The starting design was a nanobody modelled against a DUF3887 domain-containing protein from Deinococcus wulumuqiensis, sitting across a helix and a neighbouring loop.

Target sequence: MAGLALAGCAPRASQTQAALPVTPLGEPEYRALIAPFSEDLQALGVQVERASVYRYTGTAPDAFAQATREFYQRYPGFCPLQGGFFAAENRPVFLTLAARGTEIRGFVYDQAERPRLPFAYFEGRSRETLGPAVCPPREGR

Starting nanobody: QVQLQESGGGLVQPGGSLRLSCAASGTPVSNLVLGWYRQAPGKERELVASIGLLGSTYYAESVEGRFTISRDNVKNTLYLQMNSLKPEDTAMYYCRDVLSGSWGQGTQVTVSS

The predicted pose of the binder on its target:
Amino acid sequence: MAGLALAGCAPRASQTQAALPVTPLGEPEYRALIAPFSEDLQALGVQVERASVYRYTGTAPDAFAQATREFYQRYPGFCPLQGGFFAAENRPVFLTLAARGTEIRGFVYDQAERPRLPFAYFEGRSRETLGPAVCPPREGR
Amino acid sequence: QVQLQESGGGLVQPGGSLRLSCAASGTPVSNLVLGWYRQAPGKERELVASIGLLGSTYYAESVEGRFTISRDNVKNTLYLQMNSLKPEDTAMYYCRDVLSGSWGQGTQVTVSS
């Protein structure tokens, strides 16, 4: 199985917690998740290079918070972008961006299909520096 | 937080020019990623141009070569110079702070013979 979903099944350096229970998804699900934000990403000059797309398969009512924590633990050298939280106008779909210079990391999550909502982490680059060149690792958000 | 106010719209003949302004208050424009968007009646709002923190620009294909986005950090103002205007450029034009999602109130541009 190749494509955007493979990275989500790969081991991540989660030093103190088990990986989230997920099923990998593919590019069509990624495109559906990110579509509401395509103009925002264009305006910011962000190009996505790689994505990992999943459906949560657990039973925890706080799956969004768990995926958010995993996002920041996955990318400890990245700072959350000031004001870099976006909500889709017509759906409860959200995008969060973090940056290290021109390196961009994103987390998009759809709450409309609770509890087994699709979400994605993506990696990319921006045309300009959007965050500090050096950002200490963060816990949680 | 940031407040945005557009001006400079109006009625112009095809081939004419207009310069839109977006005055910002509350935050320096050099700290913002700013965009111009437009919405024609019955259509979805679309990105026209943006300018990043370090001044890099993006233009929609439909306006490239005709429109120029710029900013003046002293006046704290974003501009859109629109040349060679066409009837299809008729729309309400908005400026936006892309990272915060804040919008101005808009200024109407009408290109008509």

Numbering runs sequentially along each chain, without an antibody scheme. On the target helix, binder V33 (CDR1) and V98 and L99 (CDR3) gathered around L44, while binder R96 formed a salt bridge with D40. Framework residue L47 lay against target E39, Q42 and A43. In CDR2, S50 and Y58 also met the helix, and the backbone of residues 53 to 56 hydrogen-bonded to E128 in the target loop.

All structures and binding outcomes here are computational predictions; none was measured. Each variant was built on, and compared with, the best design so far, called the reference.

## Variant 1: Y58W/V98I

Y58W/V98I was predicted to diminish binding greatly. In the reference, binder Y58 rested on target Q42, and binder V98 on target A43 and L44. With both enlarged, the nanobody could not be placed reliably. Crowding is plausible, but neither replacement can be blamed individually.

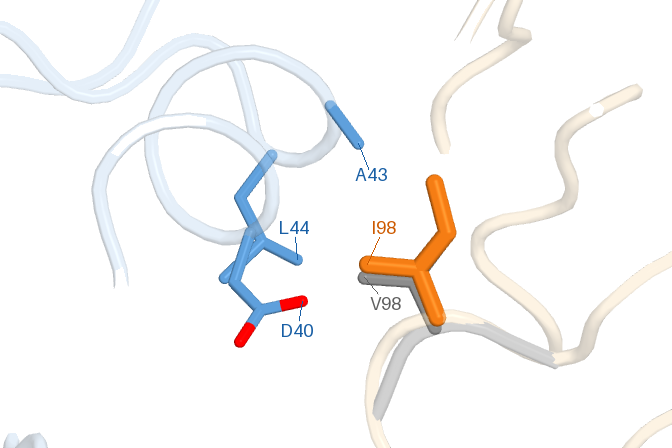
V98I overlaid on the reference pose, with the old side chain gray, the new one orange and target D40, A43 and L44 blue. Each close-up shows one of several predicted models, with close polar atoms joined by dashes; the discussion ignores those that don't recur across predictions.

## Variant 2: V98A

With V98A alone, computed binding went down sharply, and no dependable binding arrangement emerged. Alanine lacks the branching methyl groups of valine, so it probably left the hydrophobic surface of target A43 and L44 poorly covered.

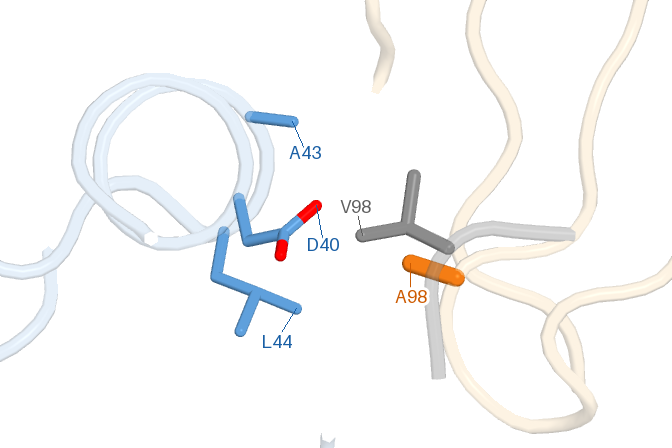
V98A overlaid on the reference pose beside target D40, A43 and L44.

## Variant 3: Y58R

Predicted binding was much weaker with Y58R. The aromatic ring lying on target Q42 gave way to a flexible, charged chain, and the binder's placement became uncertain. The flat ring may have supplied a fit that arginine could not reproduce.

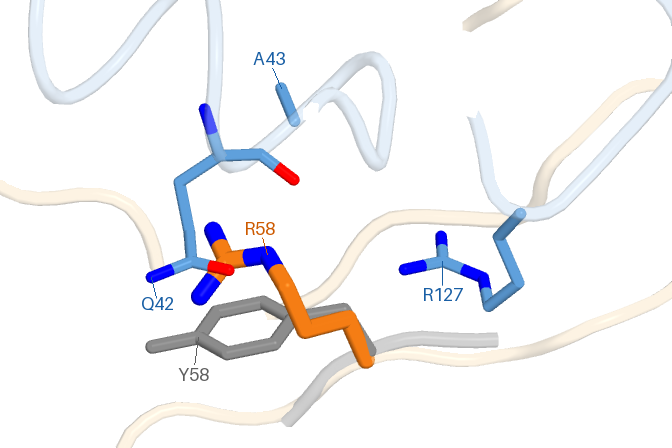
Y58R superimposed on the reference pose near target Q42, A43 and R127.

## Variant 4: S50V/Y58L

S50V/Y58L brought a large predicted loss. Binder S50 had nestled against target A43 and hydrogen-bonded to its backbone. Valine has no hydroxyl for that bond, and leucine at 58 has no ring to lay on target Q42. No convincing complex emerged, and either replacement could have been responsible.

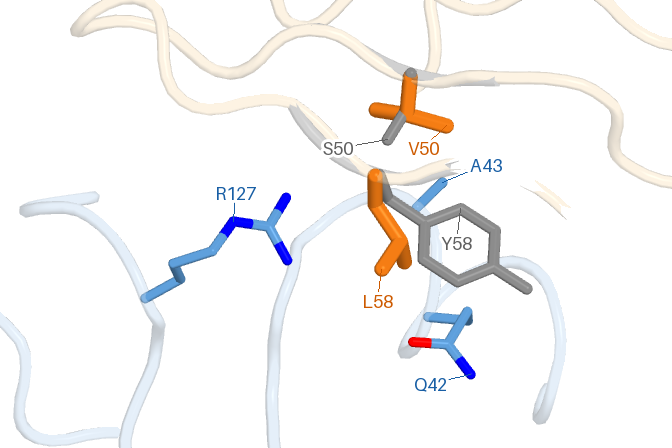
S50V/Y58L overlaid on the reference pose with target Q42, A43 and R127.

## Variant 5: Y58S

Predicted affinity decreased with Y58S. The short serine only grazed target Q42 and R127, where tyrosine had leaned firmly on Q42. The loss was milder than with arginine, suggesting that a gap here was easier to tolerate than a long, positive side chain near target R127.

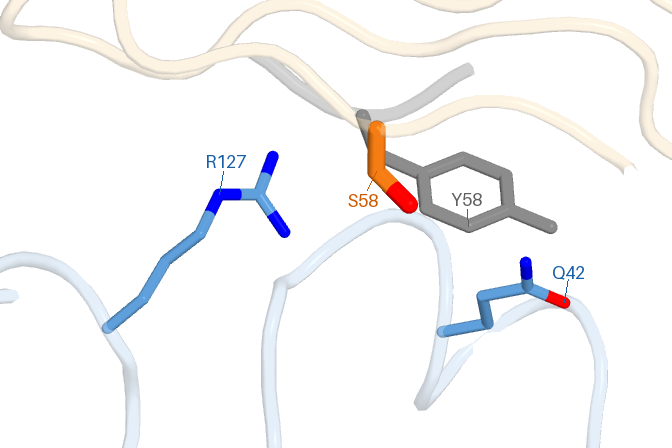
Y58S beside target Q42 and R127.

## Variant 6: V33L/L53E

V33L/L53E sent computed binding far down, leaving no trustworthy model of the complex. Binder V33 had touched target L44, and the backbone of binder L53 had bonded to target E128. Leucine might have crowded the helix, or the new glutamate might have repelled E128; the pair did not separate these possibilities.

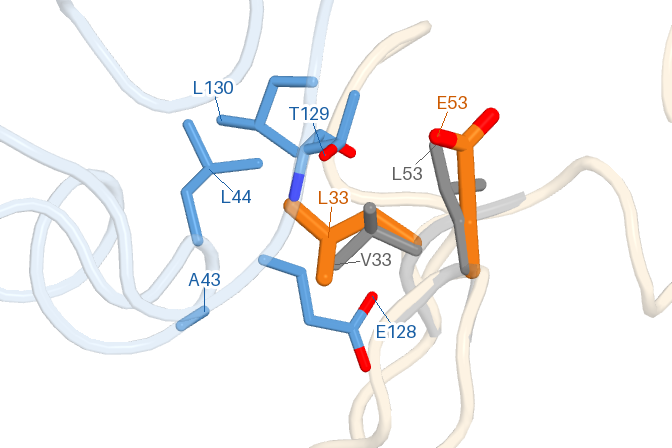
V33L/L53E overlaid on the reference pose near target A43, L44, E128 and T129.

## Variant 7: G52D/Y58R

G52D/Y58R was predicted to diminish binding severely, and the nanobody's position was left unresolved. Binder G52 had only brushed target E128, so aspartate could have brought like charges together. However, Y58R had already caused a large loss alone, so this variant said little about position 52.

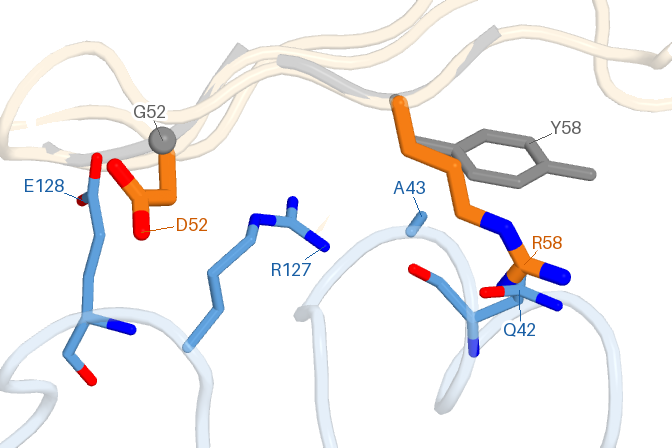
G52D/Y58R superimposed on the reference pose with target Q42, A43, R127 and E128.

## Variant 8: R96K

R96K was predicted to boost binding, and this variant replaced the starting design as the reference. Lysine kept the salt bridge that arginine had made with target D40. Its compact charged tip may have fitted the space more easily, though the unchanged contact did not explain the gain.

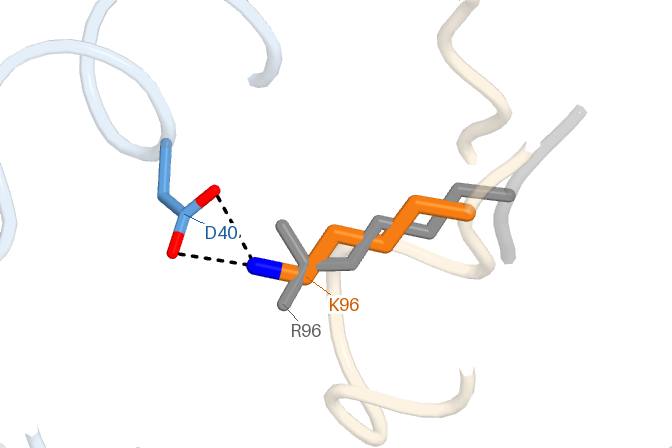
R96K beside target D40.

## Variant 9: L54Q

Predicted affinity increased with L54Q, which was carried forward alongside R96K. Like leucine, glutamine lay against target E128 and bonded to it through the binder backbone. It also added a hydrogen bond to the backbone of target T129. Leucine's hydrocarbon side chain cannot make such a bond, making this the likely source of the gain.

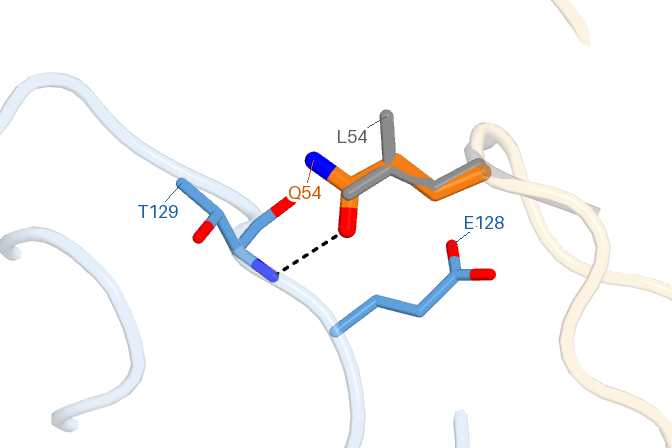
L54Q with target E128 and T129.

## Variant 10: V33L/L53P

Predicted binding was far weaker with V33L/L53P. The nanobody moved on the target: residue 33 left target L44 for F85 and F94, and residue 53 traded its backbone bond to target E128 for contact with F85. Proline lacks a backbone amide hydrogen and restricts loop shape, which could have undone that bond. Yet V33L was also present in variant 6 and may have contributed to both losses.

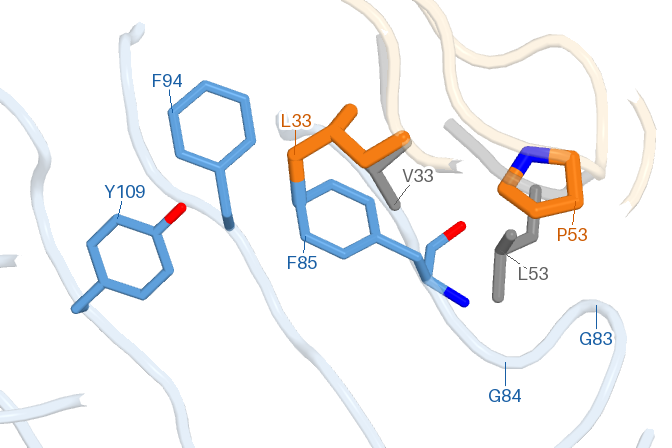
V33L/L53P near target F85, F94 and Y109, with the old binder laid onto the new pose.

## Variant 11: S50G

S50G produced a large predicted loss. Serine's hydrogen bond and close fit with target A43 both disappeared, and glycine made no lasting contact in their place. This single replacement suggested that the small serine side chain was an important anchor, although added backbone flexibility could also have mattered.

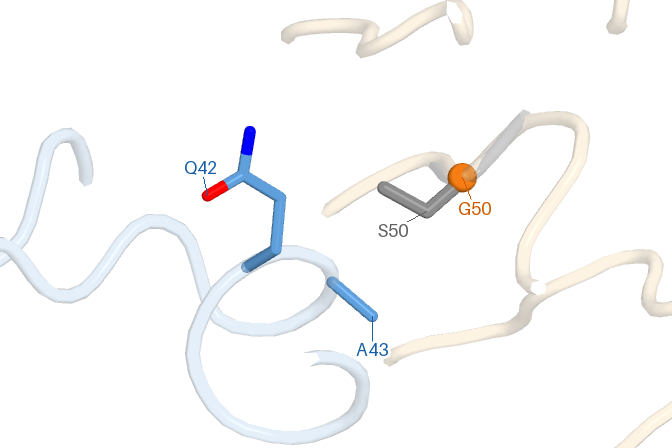
S50G beside target Q42 and A43.

## Variant 12: L53M/G101K

Computed binding went up with L53M/G101K, and both replacements entered the reference. Methionine preserved the backbone bond to target E128. Where binder G101 had made no consistent contact, lysine hydrogen-bonded to the backbone of target G83 and F85 and lay against F86. Nearby, binder V98 exchanged target A43 for F86, and binder L99 gained target G83.

Lysine suits such a site because its amine can donate bonds to carbonyl oxygens while its hydrocarbon stem rests on a ring. The contacts pointed toward position 101, but neither replacement was tried alone.

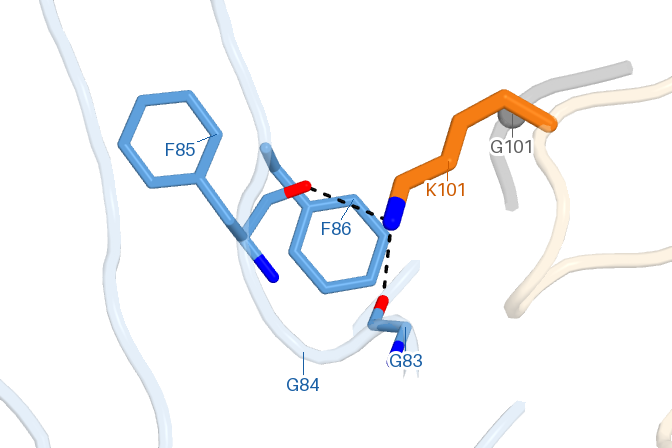
G101K with target G83, G84, F85 and F86.

## Variant 13: L99P/K101G

L99P/K101G decreased predicted affinity. Binder L99 had spanned target L44, L81 and G83, whereas proline reached only L44. Restoring glycine at 101 erased the lysine's contacts, and binder V98 slipped from target F86 back to A43. Both replacements withdrew contacts from the same region, so their shares of the loss were unclear.

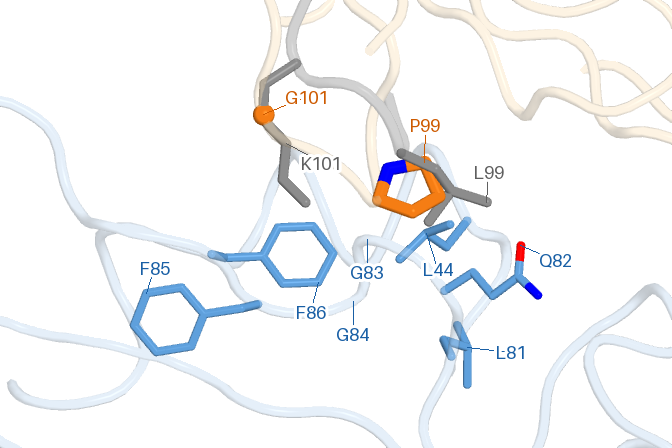
L99P/K101G near target L44, L81, G83, F85 and F86.

## Variant 14: S50D

With S50D, predicted binding was much weaker, and no reliable docking arrangement remained. Serine's hydroxyl can donate a hydrogen bond to a backbone carbonyl such as that of target A43. Aspartate normally cannot, and its charge is costly to bury. A need for a small donor would also fit the glycine and valine variants.

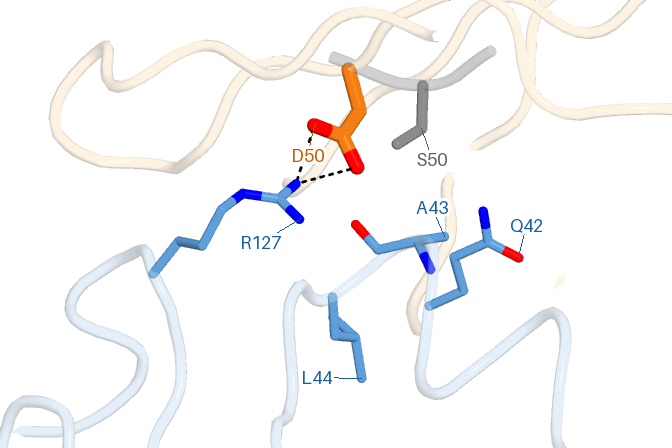
S50D among target Q42, A43, L44 and R127.

## Variant 15: Q54N

Q54N drove computed binding steeply down. Asparagine retained the contacts with target E128 but missed the backbone of T129. Binder G55 and S56 also lost their backbone bonds to E128, and S56 no longer pressed against it. Leucine had supported those neighbours without bonding to T129, so the shorter amide probably disturbed the loop's shape as well as losing reach.

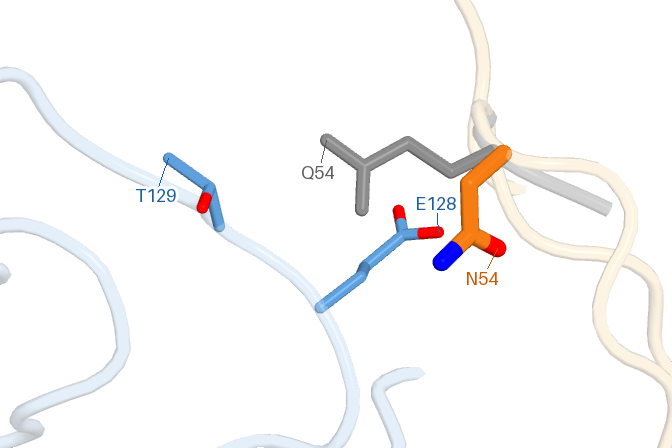
Q54N beside target E128 and T129.

## Variant 16: T57N/V98W

A large predicted loss followed T57N/V98W, and the complex could not be modelled with confidence. Binder T57 had only skimmed target R127, while binder V98 was tucked among target D40, L44 and F86. Tryptophan was probably too bulky for that space, though an effect of T57N could not be excluded.

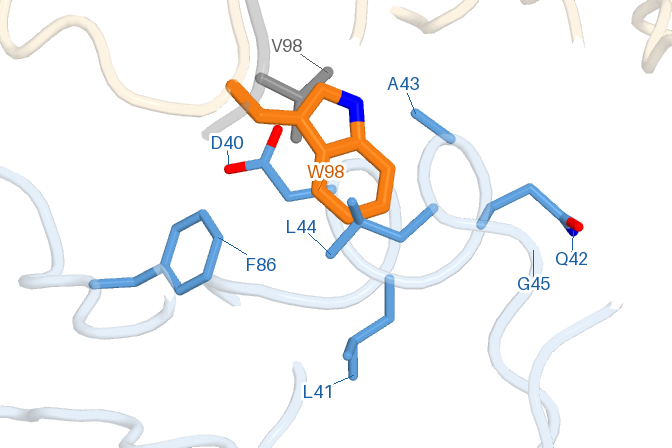
V98W overlaid on the reference pose near target D40, A43, L44 and F86.

## Variant 17: K101R

K101R was predicted to diminish binding. Arginine reproduced lysine's bonds to the backbone of target G83 and F85 and its contact with F86, but binder V98 lost touch with F86. The broader charged group may have prevented the neighbouring valine from settling as closely.

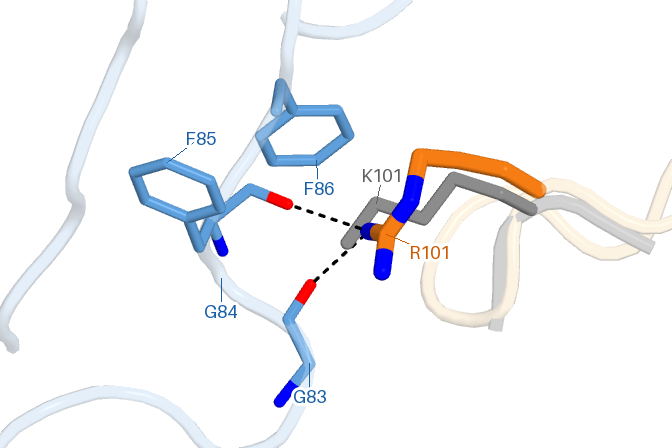
K101R with target G83, G84, F85 and F86.

## Variant 18: L99K

Predicted affinity decreased with L99K. Lysine still met target L44 and G83 but gave up L81, and binder V98 moved from target F86 to A43. Branched, nonpolar leucine seemed better suited to bridging the target's leucines than a slender, charged chain.

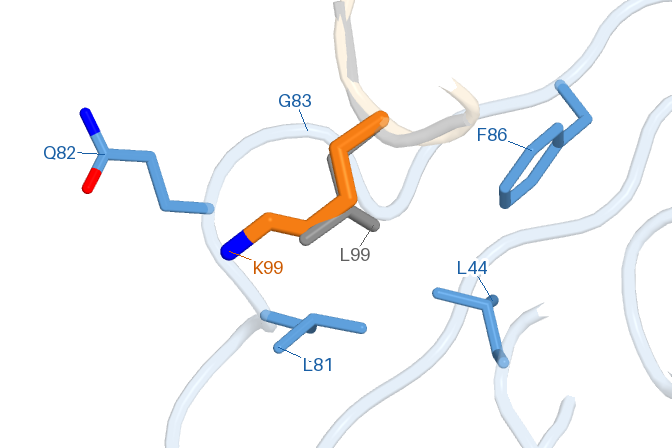
L99K near target L44, L81, G83 and F86.

## The resulting design

The best design overall was variant 12, carrying L53M/L54Q/R96K/G101K. Its predicted binding was far stronger than that of the start, and its interface was modelled with confidence.

Final nanobody: QVQLQESGGGLVQPGGSLRLSCAASGTPVSNLVLGWYRQAPGKERELVASIGMQGSTYYAESVEGRFTISRDNVKNTLYLQMNSLKPEDTAMYYCKDVLSKSWGQGTQVTVSS

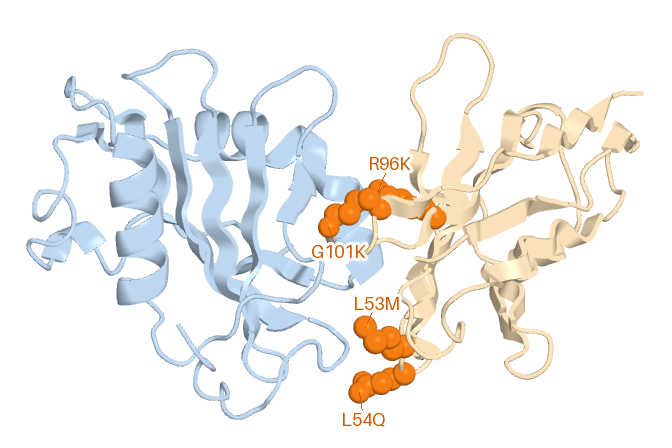
The final complex, with the target pale blue, the binder pale orange and the side chains of L53M/L54Q/R96K/G101K as orange spheres.

## What the target wants from a binder

Along the target helix, the predictions favored a close fit: a small hydrogen-bond donor, serine, at binder position 50 for target A43, tyrosine at 58 against target Q42, and lysine at 96 opposite target D40. Framework Y37 also hydrogen-bonded to D40 in the final model. Moderately sized hydrophobic side chains, binder V33, L47, V98 and L99, covered the helix, with the last two extending to target F86 and L81 respectively.

Beyond the helix, they favored a CDR2 backbone at 53 to 56 arranged around target E128, and long polar side chains able to reach the target's backbone: glutamine at 54 for T129, and lysine at 101 for G83 and F85. Either leucine or methionine at binder position 53 preserved the bond to E128.

The predictions argued against removing the binder's hydroxyl at 50 or ring at 58, shrinking 98, shortening the amide at 54, and putting a charge at 99. Extra bulk at 33 or 98 and proline or glutamate at 53 were also suspect, although these appeared only in paired replacements. Even similar residues were not interchangeable: computed binding favored lysine over arginine at both 96 and 101, and glutamine over asparagine at 54.